# A nanobody against the HicB antitoxin of Psychrobacter

A phenylalanine on a largely acidic helix is the landmark of this site on the target, a type II toxin-antitoxin system HicB family antitoxin from Psychrobacter. The binder is a 119-residue nanobody (VHH). All structures, and all judgments of whether a swap helps, hurts or preserves binding, are computed rather than measured.

Target sequence: MSNLYPAKFEECFTEVEHSIGPDYHISDGFVVTFRDVPEANTQGDTFIEAAEMAQDALQTAMEFYDEDNKPRPKPSAAIHGDVMIDINSEVQSD

Starting nanobody: QVQLVESGGGLVQAGGSLRLSCAASGYSISSFNMGWYRQAPGKERELVAGIDRYGGFTYYADSVKGRFTISRDNAKNTVYLQMNSLKPEDTAVYYCAARERYGGGYDYWGQGTQVTVSS

Predicted starting complex, target first:
Amino acid sequence: MSNLYPAKFEECFTEVEHSIGPDYHISDGFVVTFRDVPEANTQGDTFIEAAEMAQDALQTAMEFYDEDNKPRPKPSAAIHGDVMIDINSEVQSD
Amino acid sequence: QVQLVESGGGLVQAGGSLRLSCAASGYSISSFNMGWYRQAPGKERELVAGIDRYGGFTYYADSVKGRFTISRDNAKNTVYLQMNSLKPEDTAVYYCAARERYGGGYDYWGQGTQVTVSS
């Protein structure tokens, strides 16, 4: 069973309004979506944080599919620009 | 020790709405995936809705999709189930559950709240 799911990371920006000068944009983190699990929408303040939250969302999705006795969504083939998220990666430290 | 207390159940007419709350104490729900389950008389308990600890994934059983919405407020240590367009078939005891992530520990359950939908 493949444990890698393609994810799309989009950087977000917030316009900062100046009282005197022109407005400018600052990074507002990343939004992560999965075409194979469209109900999973995560975000984080940094790329690494967004990736960690996306992995957690994906793991959780697979657990709920299993609990509801539904087949897990199958991962599609990666396309250019995808980030591959591994549902089996351990992040614990002892 | 985590304690989960459900509230907001009651009697409502078909087509009506209820909002269930699940207040946690003894531990922050920010570390848990949360779920709502229900058990109708004569039926097995079933998953209704789930939400991951970050709120990035929500899951709904087909029978409630489009009508129910799960949400969480970590600052209030509470999980909600907004139930709209209620049907007599939604009549059940509703349970909140907290699930630790893989390798972390135990599932915790509330005592349940009754929802009765009259036709």

Numbering is sequential along each chain, and residues are the binder's unless labelled as the target's. In the starting model, L47, F57 and Y59 gather around the landmark, target F64. Nearby, R53 forms a salt bridge with target D56, and R99 with target E67. Each design is built from the running best, which is initially the starting nanobody.

## CDR2 and the face of the target helix

In the variant with G56->D, F57->R and Y102->F, the predicted interaction with the target is greatly weakened. Beforehand, G56 in CDR2 makes a backbone-to-backbone hydrogen bond with target N41, F57 lies against target V37, E39, A40, T60, A61 and F64, and Y102 in CDR3 only grazes target E63 and Q92. The variant cannot be placed reliably. Putting a charge into the mostly nonpolar patch around F57 is a plausible cause, though the swaps are not separated.

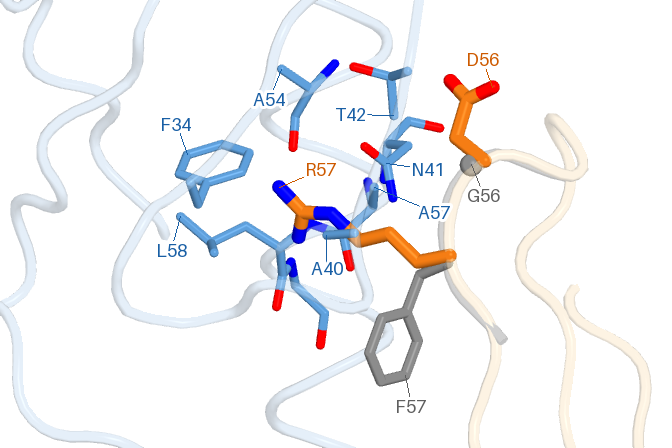
F57->R and G56->D laid onto the earlier pose near target A40, N41, T42 and A57, with old side chains gray, new ones orange and target residues blue. These views use one predicted model apiece and draw its polar contacts as dashes; the text counts only contacts that most of the models share.

If G50->Y is tested, it should come out behind the running best. G50, in CDR2, just brushes target F64, and with tyrosine there the model finds no dependable binding position. An aromatic partner for target F64 sounds attractive, but the glycine probably leaves room that the target's ring needs.

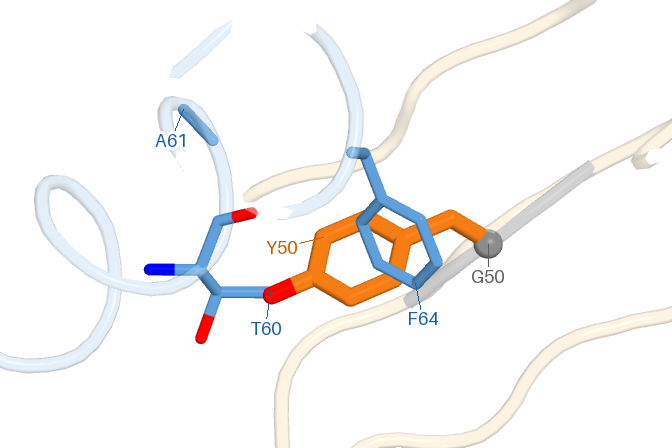
G50->Y laid onto the earlier pose, beside target T60, A61 and F64.

According to the prediction, M34->L, D52->Y and R99->Q together make the binder much worse at holding the target. In the running best, M34 in CDR1 hardly reaches target F64, D52 in CDR2 rests on target T60 near the like charge of target D56, and R99 in CDR3 pairs with target E67. No trustworthy complex emerges for the variant. Glutamine cannot keep the salt bridge and tyrosine may crowd the helix, but neither can be singled out.

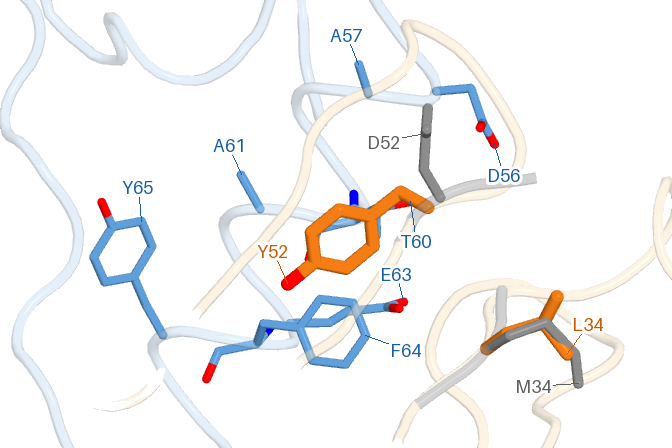
D52->Y and M34->L laid onto the earlier pose, with target D56, T60 and F64.

In the Y54->V variant, the modelled interaction is roughly preserved. The CDR2 tyrosine lies against target M53 and D56, whereas the shorter valine only skims target M53. The ring's contacts seem to add little in this background. With no clear gain, the running best keeps Y54.

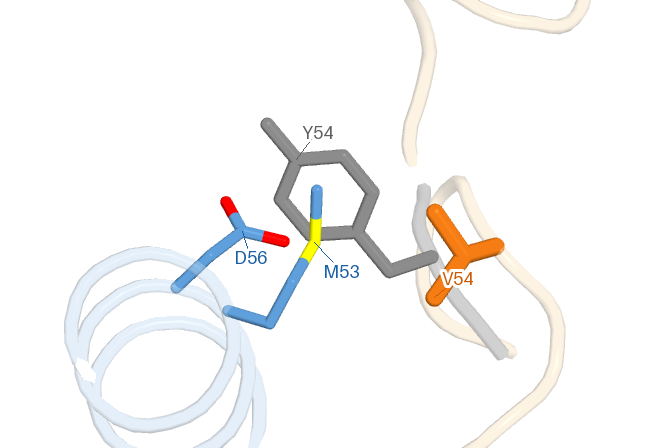
Y54->V beside target M53 and D56.

A design with F57->N is expected to fall far behind the running best. Phenylalanine covers the patch that includes target A40, A61 and F64, while the asparagine variant has no reliable fit. This swap stands alone, so it suggests that a small polar amide is a poor substitute for a hydrophobic side chain against these methyl groups and the aromatic ring.

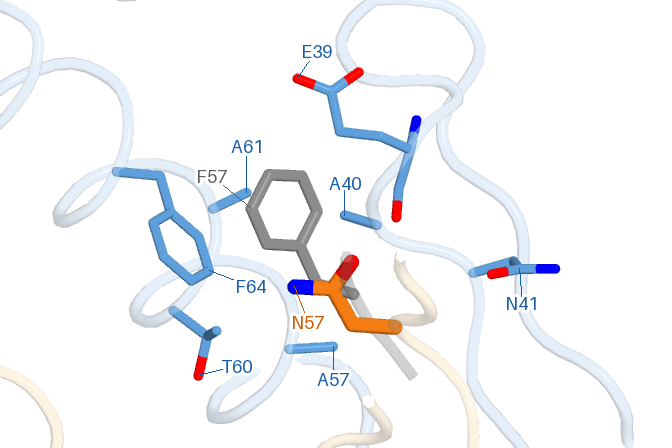
F57->N among target E39, A40, T60, A61 and F64.

By the prediction, G56->S makes the binder better at holding the target. Glycine's backbone hydrogen bond to target N41 gives way to a light touch of serine on the same residue. Serine offers a hydroxyl and restricts the backbone more, but the contacts themselves do not explain the gain. S56 is carried into the new running best.

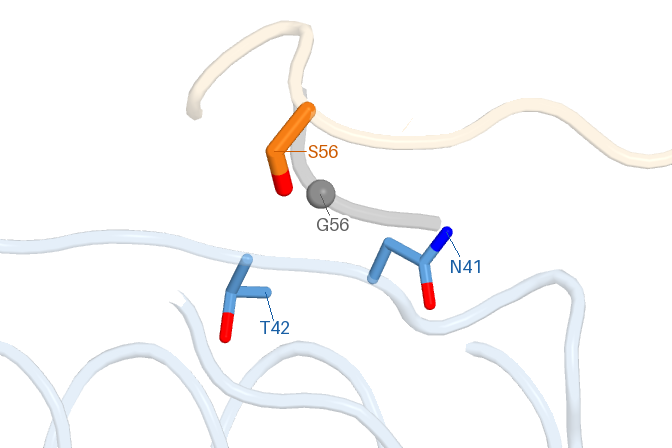
G56->S next to target N41 and T42.

With G50->V, Y54->H and T58->K, all in CDR2, the computed interaction is weakened. Before the swaps, G50 is just in reach of target F64, Y54 leans on target M53, and T58 has no lasting contact. The variant's placement is too uncertain to read. Valine may crowd target F64, as suspected for tyrosine at position 50, although the other swaps could contribute.

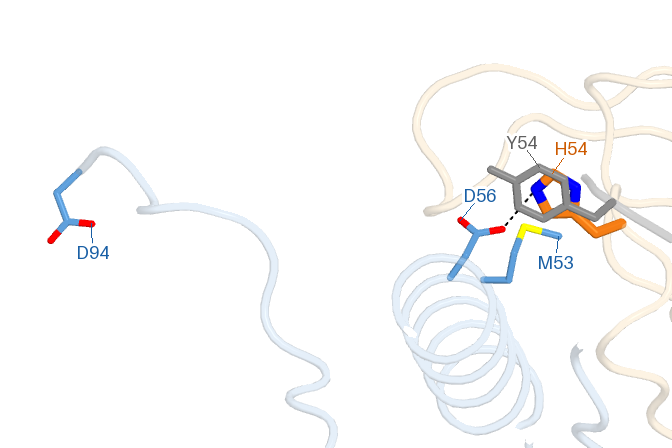
Y54->H with target M53, D56 and D94.

If N33->T, F57->L and Y102->L are tested together, they should finish ahead of the running best. In CDR1, N33 touches and hydrogen-bonds to target T60, whereas T33 sits against target F64. L57 keeps most of the phenylalanine's neighbours, target E39, A40, A57, A61 and F64, but loses target T60. Y102, which by now rests on target Q59 and E63, becomes a leucine with no steady partner. Position 57 evidently need not be aromatic, though no single swap can claim the improvement. All three are carried forward.

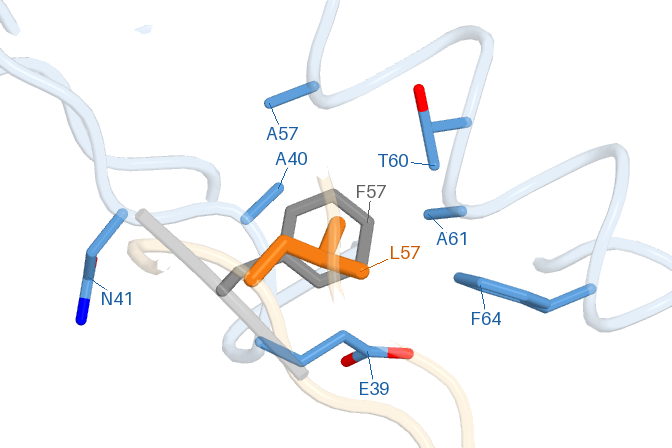
F57->L among target E39, A40, A57, A61 and F64.

## Around target Y65, E67 and D68

The prediction has L57->F, Y59->I and R99->E leaving the binder far worse at holding the target. In the running best, L57 occupies the nonpolar patch, Y59 in CDR2 lies along target F64, Y65 and D68 with a hydrogen bond to the last, and R99 pairs with target E67. The variant yields no credible pose. Phenylalanine at 57 is accommodated in earlier designs, so the likelier causes are the lost ring at 59 and a glutamate facing target E67.

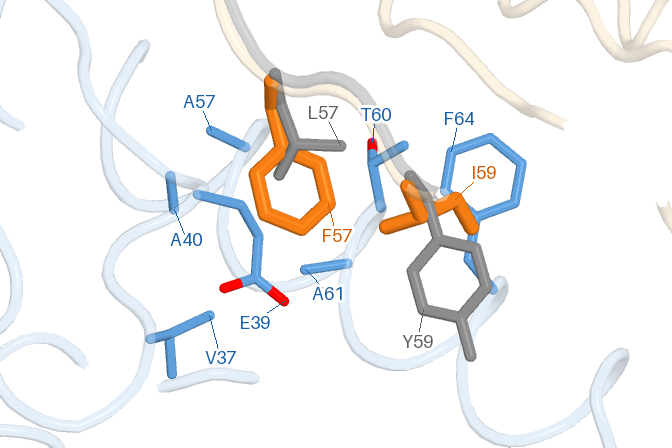
L57->F and Y59->I laid onto the earlier pose, with target E39, A40, A61 and F64.

In the Y59->F variant, the predicted interaction is weakened. The ring still lies against target F64, Y65 and D68, but the hydrogen bond to target D68 disappears. Since the swap removes only the hydroxyl, that bond appears to be worth having.

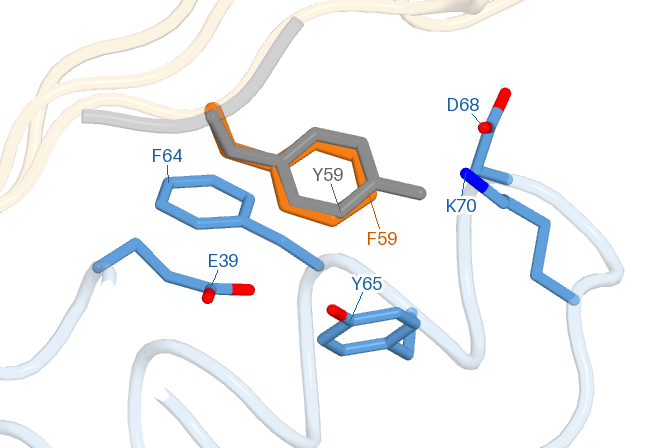
Y59->F beside target F64, Y65 and D68.

Tested alone, Y59->I should land far behind the running best. Isoleucine has neither the hydroxyl that bonds to target D68 nor the flat ring that meets target F64 and Y65, and the binder no longer docks convincingly. Set beside the milder loss with phenylalanine, this suggests that ring and hydroxyl both contribute, and that hydrophobicity alone is not enough here.

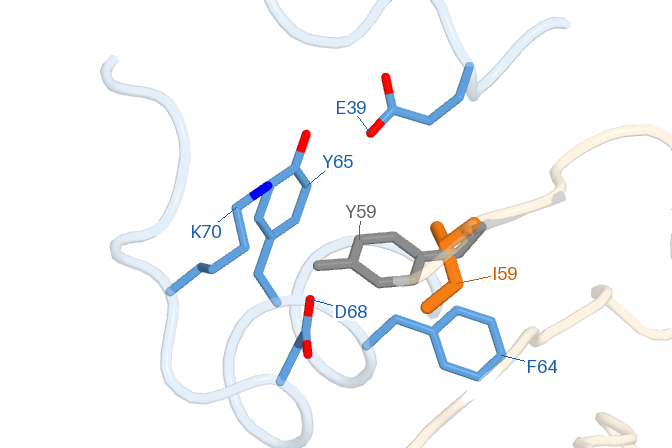
Y59->I laid onto the earlier pose, near target F64, Y65 and D68.

## Around target M53, D56 and T60

According to the prediction, D52->N improves the binder's hold on the target. Aspartate sits close to the negative charge of target D56. Asparagine, nearly the same shape but neutral, hydrogen-bonds to that residue and keeps the contact with target T60. Trading repulsion for a hydrogen bond is the likely benefit. Meanwhile L57 gains contact with target T60 and loses target A40. N52 joins the running best.

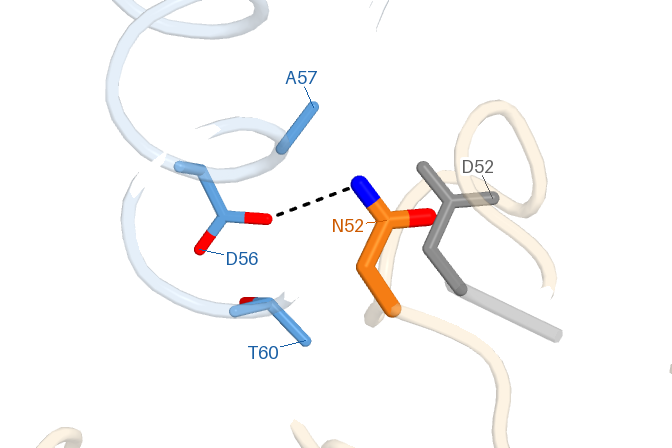
D52->N with target D56, A57 and T60.

In the T33->R variant, the modelled interaction is sharply weakened. Threonine rests against target F64, and with arginine no dependable complex is found. Despite the acidic residues nearby, a long charged side chain probably does not fit a spot that accepts the more compact asparagine and threonine.

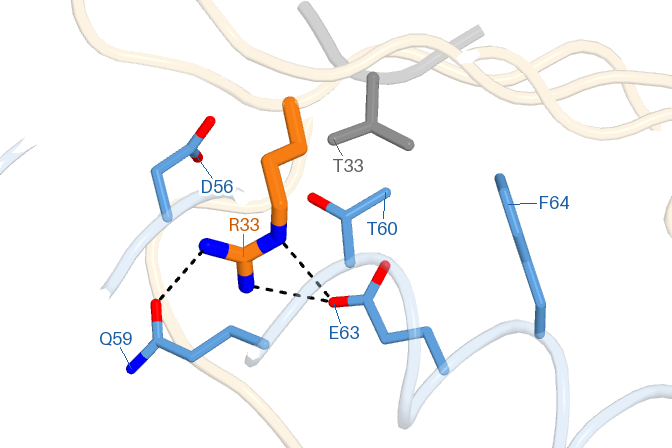
T33->R near target D56, T60, E63 and F64.

If Y54->V is tested in this background, it should trail the running best. Valine keeps the contact with target M53 but loses the tyrosine's contact with target D56, while L57 regains target A40. The same swap is about neutral in the starting nanobody, so its effect depends on the rest of the design. Perhaps the tyrosine matters more once N52 also engages target D56, but other positions have changed too.

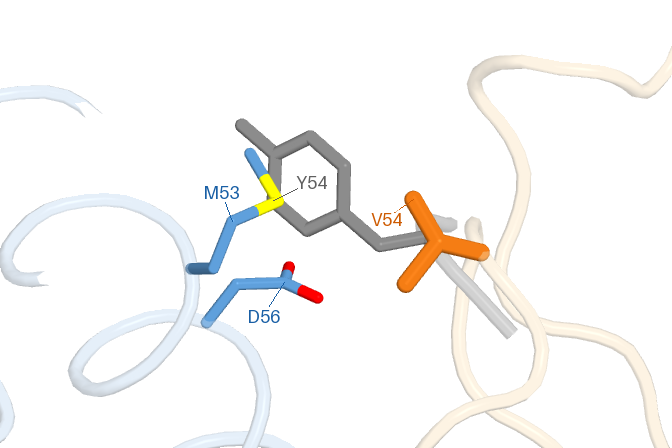
Y54->V next to target M53 and D56.

## The CDR3 edge and the CDR2 face

By the prediction, S56->L, Y59->D and L102->M make the binder much worse at holding the target. In the running best, S56 now hydrogen-bonds to target T42, Y59 lies along target F64, Y65 and D68, and L102 rests on target Q59. The variant cannot be positioned with confidence. Aspartate at 59 removes the ring and brings a like charge toward target D68, which could be enough given the other swaps there. Leucine at 56 also gives up the serine's hydroxyl.

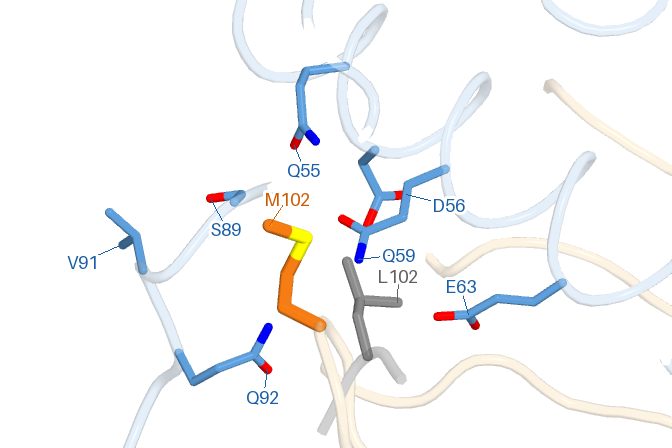
L102->M laid onto the earlier pose, with target Q59, E63, V91 and Q92.

With L102->V, the computed interaction is essentially preserved. Leucine touches target Q59, whereas valine has no persistent contact, so this edge of CDR3 seems to contribute little. The running best retains L102.

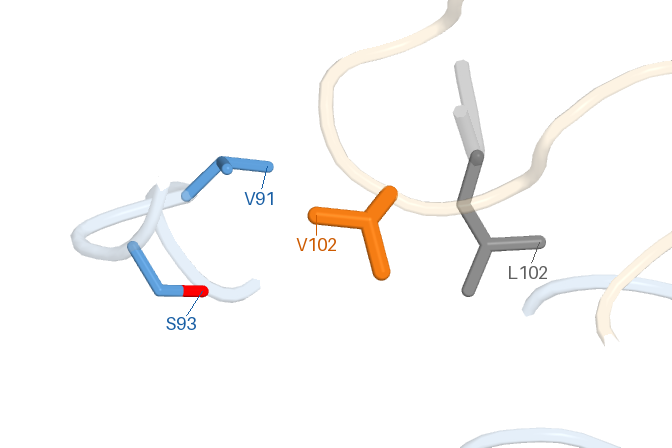
L102->V, with the old binder laid onto the new pose, near target V91 and S93.

A design with G50->K is expected to come out far behind the running best. Glycine only grazes target F64, and the lysine variant has no reliable placement. Lysine presumably forces both bulk and charge against the target's ring, consistent with the losses in designs carrying tyrosine or valine here.

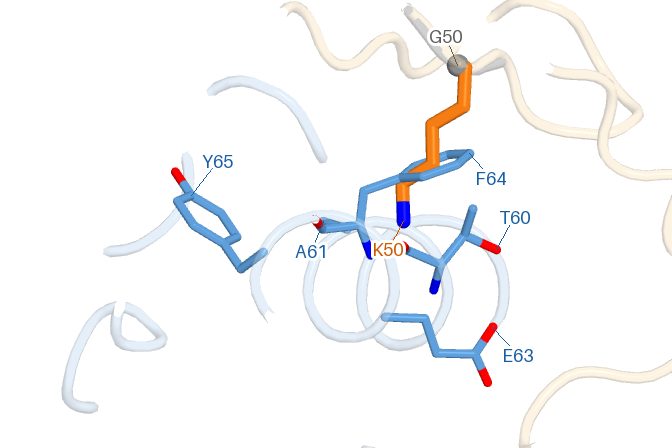
G50->K laid onto the earlier pose, beside target T60, A61 and F64.

## The whole interface

The best design overall is the one produced by D52->N, which also carries N33->T, G56->S, F57->L and Y102->L. It is predicted to bind far better than the starting nanobody, with moderate confidence in the modelled interface.

Final nanobody: QVQLVESGGGLVQAGGSLRLSCAASGYSISSFTMGWYRQAPGKERELVAGINRYGSLTYYADSVKGRFTISRDNAKNTVYLQMNSLKPEDTAVYYCAARERLGGGYDYWGQGTQVTVSS

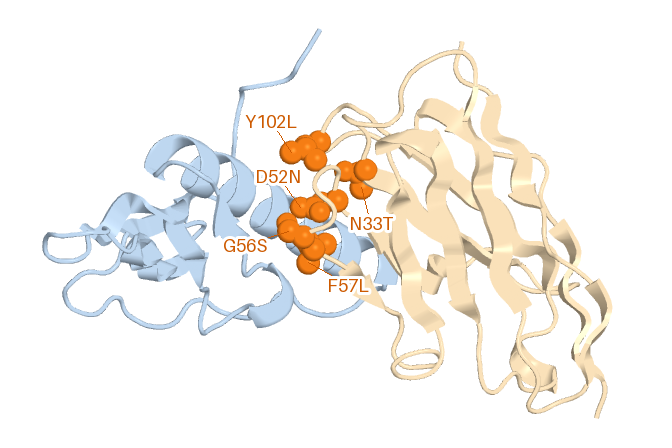
The whole final complex, with the target pale blue, the binder pale orange and the side chains that differ from the start as orange spheres.

The predictions favor a close, uncharged fit around target F64, supplied by T33, L47, L57 and Y59. Position 57 suits a sizeable hydrophobic side chain such as leucine or phenylalanine, and position 59 suits tyrosine, with both its ring and its hydrogen bond to target D68. Position 50 does best as glycine, and position 33 with something compact.

Around that core, they favor polar partners: asparagine at 52 for target D56, serine at 56 near target N41 and T42, and, in the improved background, tyrosine at 54. The final model also pairs R53 with target D56, D62 with target K70, and R99 with target E63 and E67, though no single swap tests these salt bridges. Position 102 accepts leucine or valine about equally. The changes to avoid, on these predictions, are added bulk at 50, arginine at 33, a polar side chain at 57, loss of the tyrosine at 59, and a negative charge facing target D56.